# Changes to a minibinder against a Microcella sugar epimerase

The target was a sugar epimerase from Microcella, possibly a single domain of the protein. Its binding site consisted of a β-strand and the helices on either side.

Target sequence: MFAAGAGEGSGAERKLTLDRDGAILLADAAVQAGVRRYVMVSARRADTFDPDSDDVFQVYLRAKSEADAAVRAHDDLDWTIVRPGGLTNDEGTGRVQVGDDVFGTIPRADVAAVLYALLVTGRGVGAQFELVSGDTPIAEAVAGL

Starting minibinder, 76 residues: RRKGSIIHFDVSDERELDLVREAHRYFAPRVKLPVRSVSSYTGMPIHEEDLADMTSPNVQLFSSRQMPEVRAALNQ

A model of the two together, with the target as the first chain:
């Protein structure tokens, strides 16, 4: 038994299996438990993978893209998919940018605040968006979803 | 029947584990209902103390193919 999943030393196919299949299984389990609100934290640029590449990072992006697609296919979940940019340990600013093709980094504290806002407001059902630091207060960015 | 919300973190490295830690820290004083997080690799709940030590027995990783444990965690 190992403590860190199929991370280092694992082949690309194993990462695809664990990430994609795990998302499908967890989403199905949520439905069976009667839990509708499902927020998935994915990765920016997941849909940019090269489908013809066997490179480990490209297969990793494909796995996240396919996991996101599996969640989006659930009409029986109130899902939201958040794709944060590069995570930093900086203090949160309370201000973000939400979009379909945004670039940058974001403090983990601001990602946590966005996740909280999605849960308490109920906004973002049926939304997939990229999330980076920006100039929009988090409450306003979430309300626009 | 008790209902809640799920946040699924697709954890690939230490920086993403730090996000899970930050989310737990942020949510703990603010939510009235249980907020659960599980690893898609292990199907086990992730607690703040477990995230500090990746070799801890409480952060034992299972393949997501071990679905009974994931379903049990969601229903407990």
């Amino acid at each position: 038994m190992f403590a860190a999943g199929a991370g280092e030393g694992s082949g690309a196919e194993r990462k695809l299996t664990l990430d994609r299949d795990g998302a499908i299984l967890l989403a199905d389990a949520a439905v069976q438990a009667g839990v509708r609100r499902y927020v998935m934290v994915s990765a920016r640029r997941a849909d940019t993978f090269d489908p013809d590449s066997d490179d480990v990072f490209q297969v990793y992006l494909r796995a996240k893209s396919e996991a996101d697609a599996a969640v989006r296919a659930h009409d029986d979940l109130d899902w939201t998919i958040v794709r944060p940019g590069g995570l930093t340990n900086d203090e949160g600013t309370g201000r973000v940018q939400v979009g379909d093709d945004v670039f940058g980094t974001i403090p983990r504290a601001d990602v946590a605040a966005v996740l909280y806002a999605l849960l308490v407001t109920g906004r973002g059902v049926g939304a997939q968006f990229e999330l980076v630091s920006g100039d929009t207060p988090i409450a306003e960015a979430v309300a626009g979803l | 029947r008790r209902k809640g919300s799920i946040i699924h973190f697709d954890v690939s490295d230490e920086r993403e584990l730090d996000l899970v830690r930050e989310a737990h820290r942020y949510f703990a004083p603010r939510v009235k209902l249980p907020v659960r997080s599980v690893s898609s690799y292990t199907g086990m709940p992730i607690h703040e103390e477990d995230l500090a030590d990746m070799t801890s027995p409480n952060v034992q990783l299972f393949s997501s193919r071990q679905m009974p444990e994931v379903r049990a965690a969601l229903n407990q």

At the start, the binder's first strand paired with the target strand through backbone hydrogen bonds to Arg37, Val39 and Val41. Its first helix lay along the target helix spanning Arg108 to Leu119.

Structures and outcomes were computed, not measured, with each effect judged by comparing predicted interfaces. Every mutant was made from the best design so far, called the parent, and compared with it.

## 1. Y26F

Y26F left the modelled interface essentially unchanged, and the parent was kept. Phenylalanine lay against target Ala112, Ala113 and Tyr116 as tyrosine had, suggesting that the hydroxyl added little at this first-helix position.

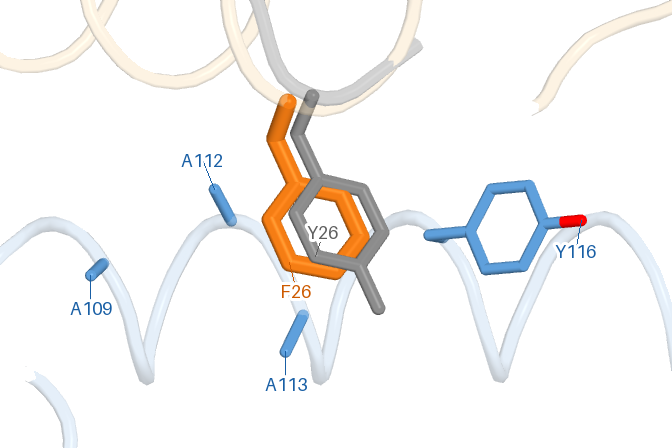
Y26F beside target Ala112, Ala113 and Tyr116, with the old side chain gray, the new one orange and target residues blue. These views use one predicted model apiece and draw its polar contacts as dashes; the discussion ignores those that don't recur across predictions.

## 2. R15Y and V59A

Together, R15Y and V59A were predicted to weaken binding. In the binder's first helix, Tyr15 retained the backbone hydrogen bond to target Arg108 and also reached Leu87, hydrogen bonding to its backbone. Binder Ala59 grazed target Leu119, whereas valine had made no steady contact. The pose shifted, and the added contacts did not explain the decline.

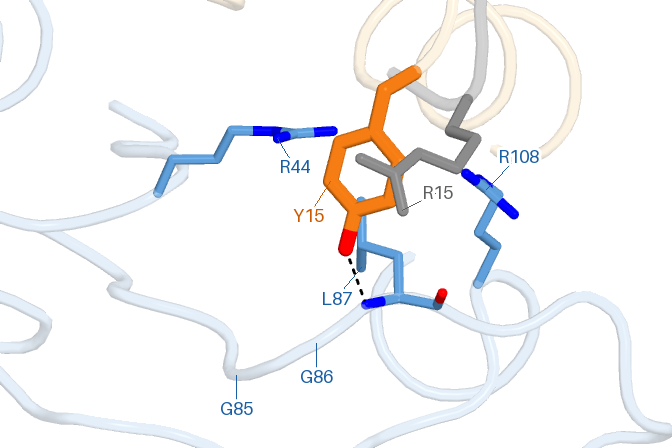
R15Y with target Arg44, Leu87 and Arg108.

## 3. Y26N and R30A

With Y26N and R30A, the modelled interface deteriorated sharply. Both original side chains had leaned on target Tyr116, and binder Tyr26 had also covered Ala112 and Ala113. The mutant could not be placed reliably. Shortening both residues probably removed much of the packing between the helices.

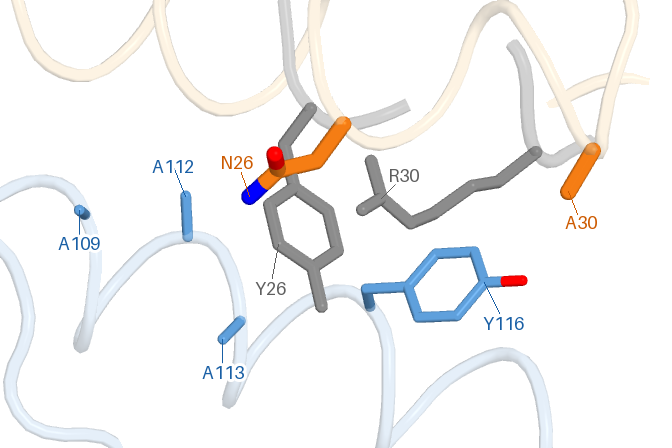
Y26N and R30A with target Ala112, Ala113 and Tyr116.

## 4. F9L and F62G

Combining F9L with F62G weakened predicted binding. Phe9, in the binder's first strand, had touched target Val41 and Leu115, while Phe62, in its third strand, had no steady target contact. No dependable pose emerged, so lost interface packing could not be distinguished from a loosened binder fold.

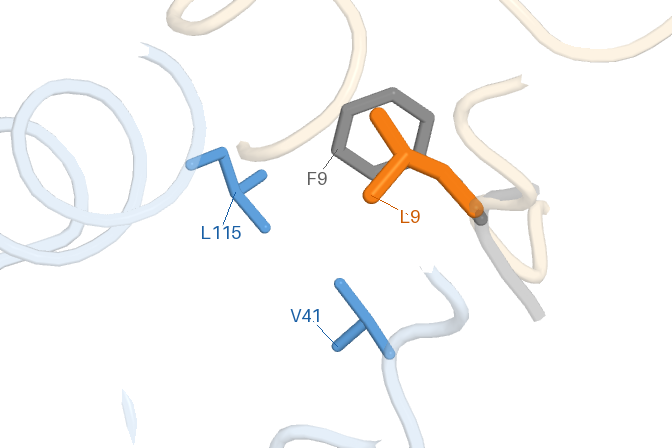
F9L with target Val41 and Leu115.

## 5. R30F

R30F made the modelled interface worse. Binder Arg30 had rested against target Tyr116, and the mutant's placement was uncertain. A long, flexible cation may suit that aromatic ring better than a rigid phenyl group does.

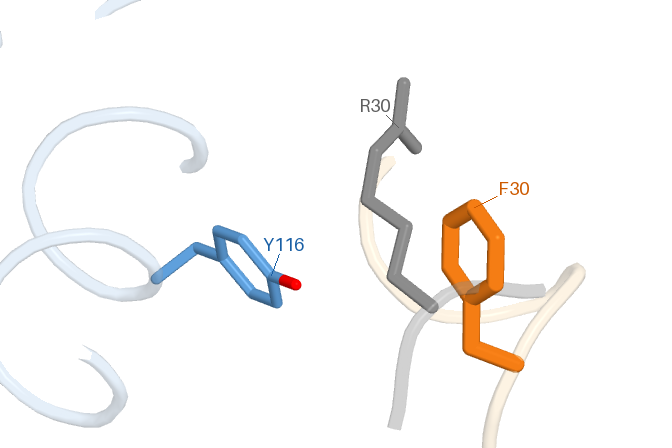
R30F laid onto the parent's pose, beside target Tyr116.

## 6. F9E and V70N

The mutant carrying F9E and V70N was predicted to bind far more weakly. It had no trustworthy pose. Binder Val70, in the third helix, had made no steady target contact, whereas Phe9 had met target Val41 and Leu115. A charge beside those nonpolar residues was plausibly costly, although V70N may have contributed.

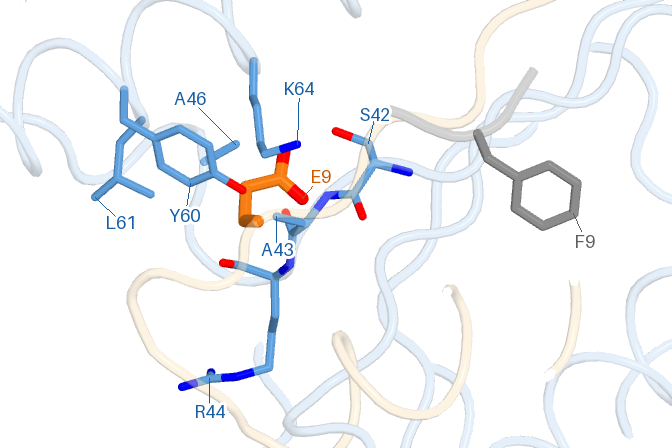
F9E laid onto the parent's pose, with target residues including Arg44, Tyr60 and Lys64.

## 7. F9L

On its own, F9L was predicted to weaken binding. Leucine still touched target Val41 but no longer reached Leu115. The pose shifted, and binder Met54 met target Ala29 without making up the loss. The phenyl ring seemed to span a gap that leucine could not.

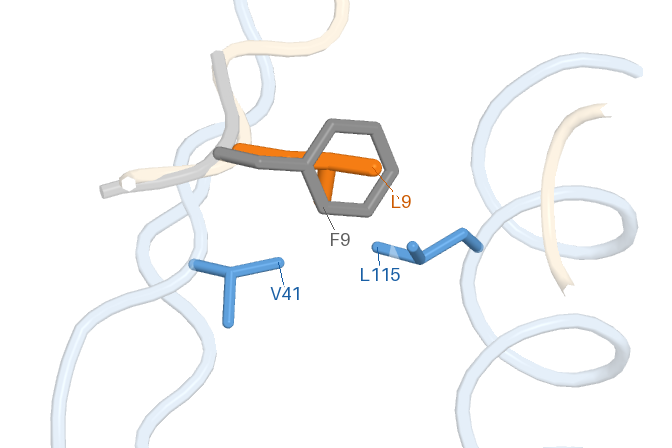
F9L beside target Val41 and Leu115.

## 8. F9T

The modelled interface deteriorated with F9T. The binder's position was unresolved, but a small, polar threonine was unlikely to replace the ring's contact with target Val41 and Leu115, however well it suits a strand.

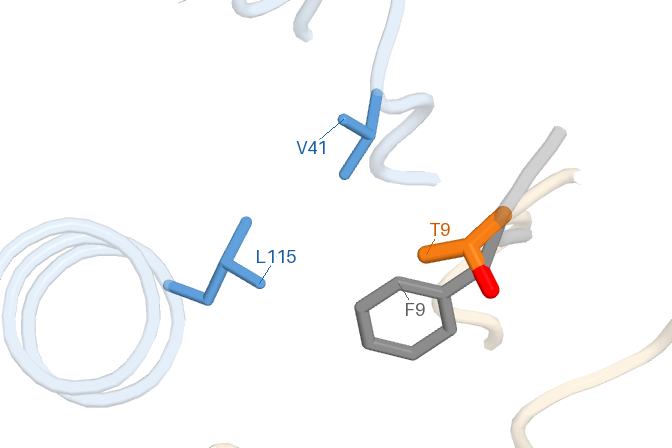
F9T with target Val41 and Leu115.

## 9. G4K and Y41M

G4K with Y41M made no appreciable difference to predicted binding, and neither was retained. In a shifted pose, binder Lys4 lay against target Val35, which the loop glycine had only brushed. In the second strand, Met41 lost the tyrosine's contact with target Leu18. A gain and a loss may have cancelled, or both may have mattered little.

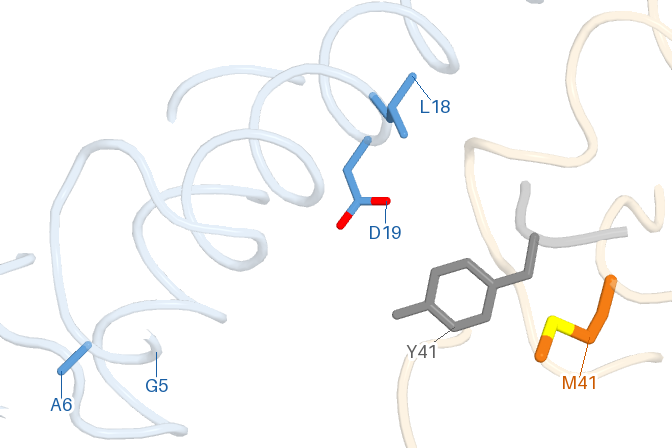
Y41M with target residues including Leu18 and Asp19.

## 10. R15D and F27L

R15D and F27L improved the modelled interface, and this mutant became the parent. Binder Arg15 had made a backbone hydrogen bond to target Arg108; Asp15 formed a salt bridge with that arginine and touched Leu87. Binder Leu27 kept the phenylalanine's contacts with target Tyr116 and Leu119 but lost Leu115.

As the pose shifted, the binder's first strand gained contacts along target Val39 to Val41, while binder Glu16 lost its hydrogen bond to target Tyr60. Placing an opposite charge near Arg108 was a plausible benefit, but neither change was tested alone.

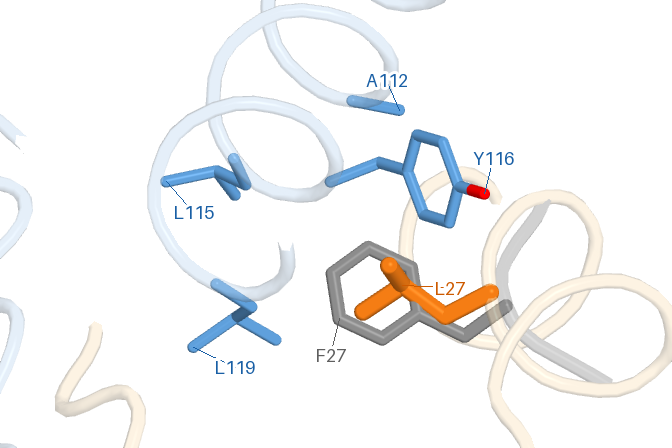
F27L with target Leu115, Tyr116 and Leu119.

## 11. G4I and K32R

Predicted binding strengthened with G4I and K32R, and both were carried forward. Binder Ile4 settled against target Val35, giving it a hydrophobic partner where glycine had offered almost nothing. Binder loop position 32 had no steady target contact before or after.

The pose moved again, bringing binder Val38 to target Leu26 and binder Leu74 to target Ala29. Binder Asp15 gained a backbone hydrogen bond to target Arg108, while Ile7 and Val11 gave up some contacts. Ile4 offered the more direct explanation, though its effect was not isolated.

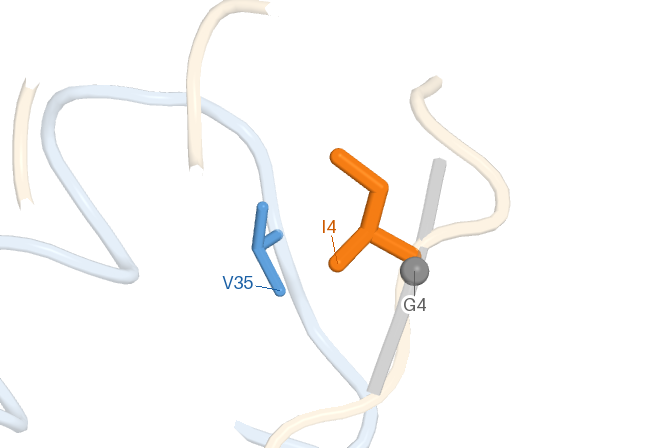
G4I beside target Val35.

## 12. R1W and I4F

Introducing R1W and I4F caused the modelled interface to deteriorate. Binder Trp1 reached target Gly34, where arginine had made no steady contact, and Phe4 stayed on target Val35. Binder Leu74, however, lost its own contact with Val35. The larger rings may have crowded this corner.

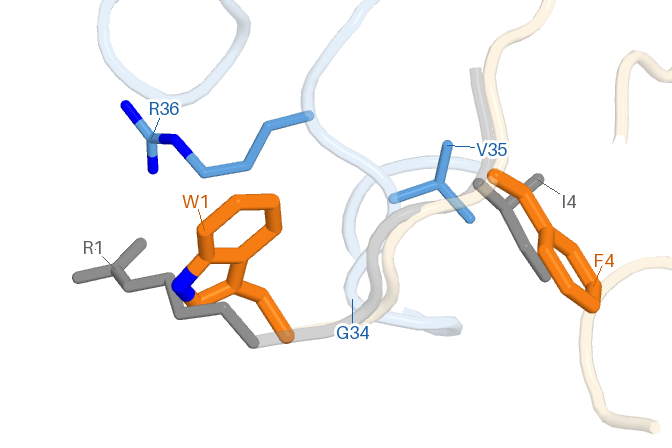
R1W and I4F with target Gly34, Val35 and Arg36.

## 13. S40Q

S40Q was predicted to weaken binding. In the binder's second strand, Ser40 had skimmed target Asp19, Gly22 and Ala23, whereas glutamine found no steady partner. The binder shifted, gaining contacts with target Leu25, Val41 and Leu115 but losing those from Val38 to target Leu26 and Leu74 to target Ala29, along with Asp15's backbone hydrogen bond. There may have been too little room for the longer side chain.

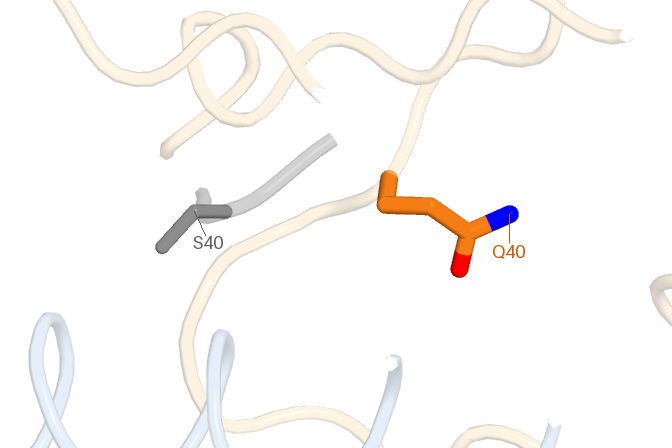
S40Q with the parent laid onto the new pose and no target residue close enough to draw.

## 14. R30G

Predicted binding fell with R30G. Glycine kept only a trace of the arginine's contact with target Tyr116. Binder Asp10 also lost touch with target Lys64, and Asp15 lost its backbone hydrogen bond to target Arg108. Taken with R30F, this suggested that arginine itself suited the position; glycine may also have loosened the helix.

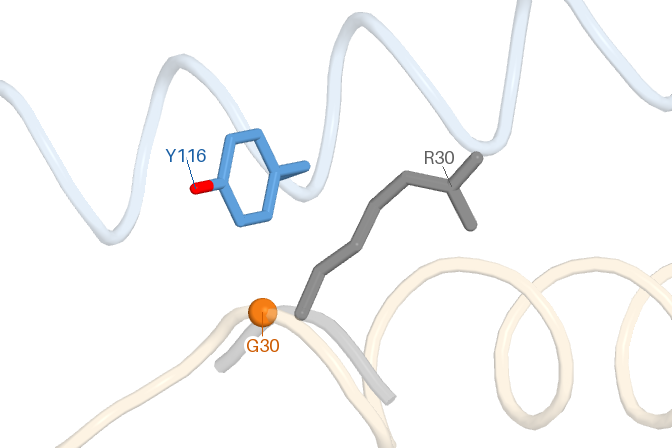
R30G beside target Tyr116.

## 15. M67L

The modelled interface improved with M67L, which gave the new parent. In the binder's third helix, Met67 had only grazed target Leu25, Leu26 and Ala29, whereas Leu67 sat firmly against Leu25. The branched, less flexible side chain probably fitted this hydrophobic surface more closely.

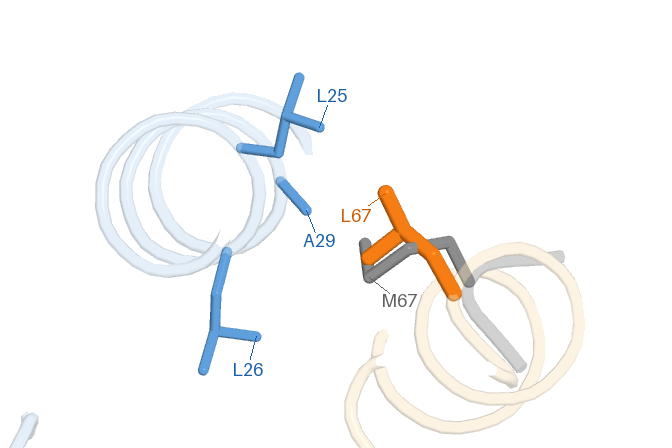
M67L with target Leu25, Leu26 and Ala29.

## 16. S12A and Y26S

Pairing S12A with Y26S weakened predicted binding. Binder Ala12, in a loop, gained a contact with target Tyr60, as did binder Asn75 with target Ala33. Ser26, however, scarcely reached target Ala112 and lost Ala113 and Tyr116. Removing the ring likely outweighed the additions.

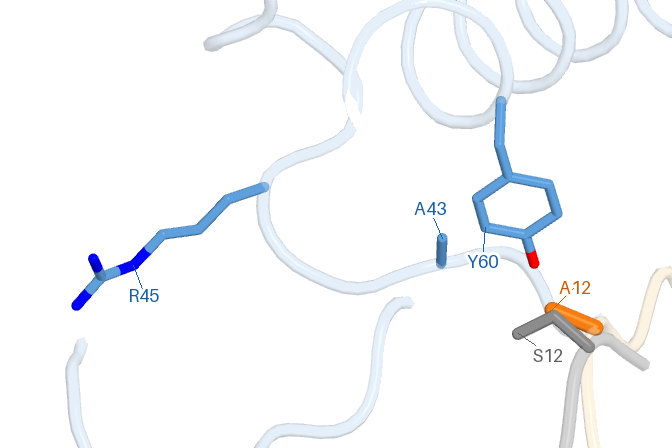
S12A with target Ala43, Arg45 and Tyr60.

## 17. Y26L and G43A

Y26L and G43A produced a large deterioration in the modelled interface. Binder Leu26 held target Ala112 and Ala113 but missed Tyr116, and binder Ala43 lost the loop glycine's faint contact with target Lys15. The pose shifted and, despite some new contacts, separated binder Val31, Val38 and Leu67 from target Tyr116, Leu26 and Leu25, respectively. The missing ring, a stiffer loop or both could have been responsible.

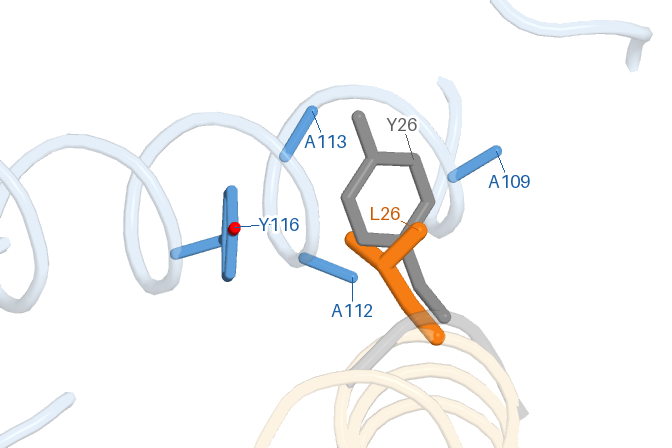
Y26L with target Ala112, Ala113 and Tyr116.

## 18. F9M

F9M was predicted to weaken binding greatly. Like leucine earlier, methionine kept target Val41 but lost Leu115. Binder Ile7 and Phe62 gained contacts, but Val38 left target Leu26, and binder Arg71 lost both target Ala29 and its hydrogen bond to Gln32. The rigid ring may therefore have helped seat distant parts of the interface.

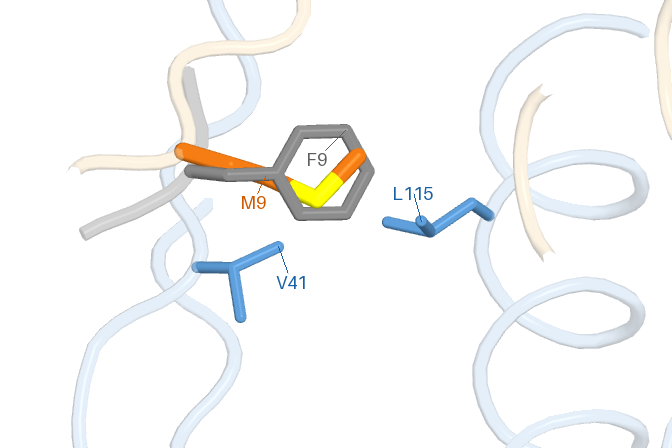
F9M with target Val41 and Leu115.

## The resulting design and the target's preferences

The best design was mutant 15, carrying G4I, R15D, F27L, K32R and M67L. Its interface was confidently predicted and far better than the starting model's.

Final sequence: RRKISIIHFDVSDEDELDLVREAHRYLAPRVRLPVRSVSSYTGMPIHEEDLADMTSPNVQLFSSRQLPEVRAALNQ

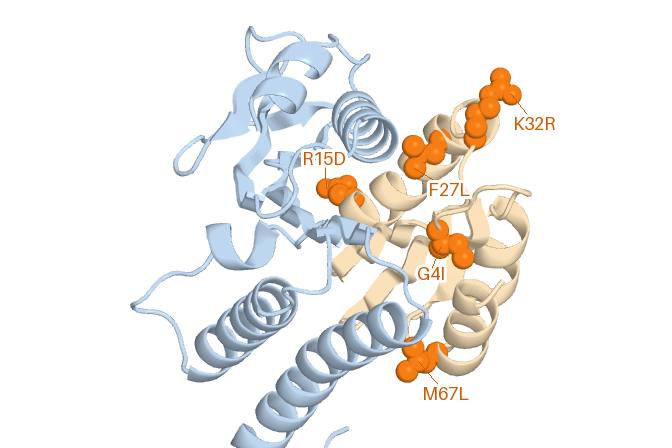
The final complex, with the target pale blue, the binder pale orange and side chains that differ from the start as orange spheres.

The predictions favored a binder strand paired with target Arg37 to Val41 through the backbones of Ile6, His8 and Asp10, with His8 also hydrogen bonding to target Tyr38. Phenylalanine was preferred at binder position 9, bridging target Val41 and Leu115.

Along the target helix bearing Tyr116, they favored an aromatic ring at binder position 26 and arginine at 30, supported by Leu19 and Leu27. Aspartate at 15 came with an improvement, although its salt bridge was not among the final steady contacts. On the other flank, aliphatic side chains suited the models: binder Ile4 against target Val35 and, on the clearest evidence, binder Leu67 against target Leu25.

The predictions argued against replacing binder Phe9 or Arg30 and against glutamine at 40. Less directly, paired changes disfavored removing the ring at 26 or adding bulky aromatics at 1 and 4. Extra contacts alone did not ensure a better modelled interface.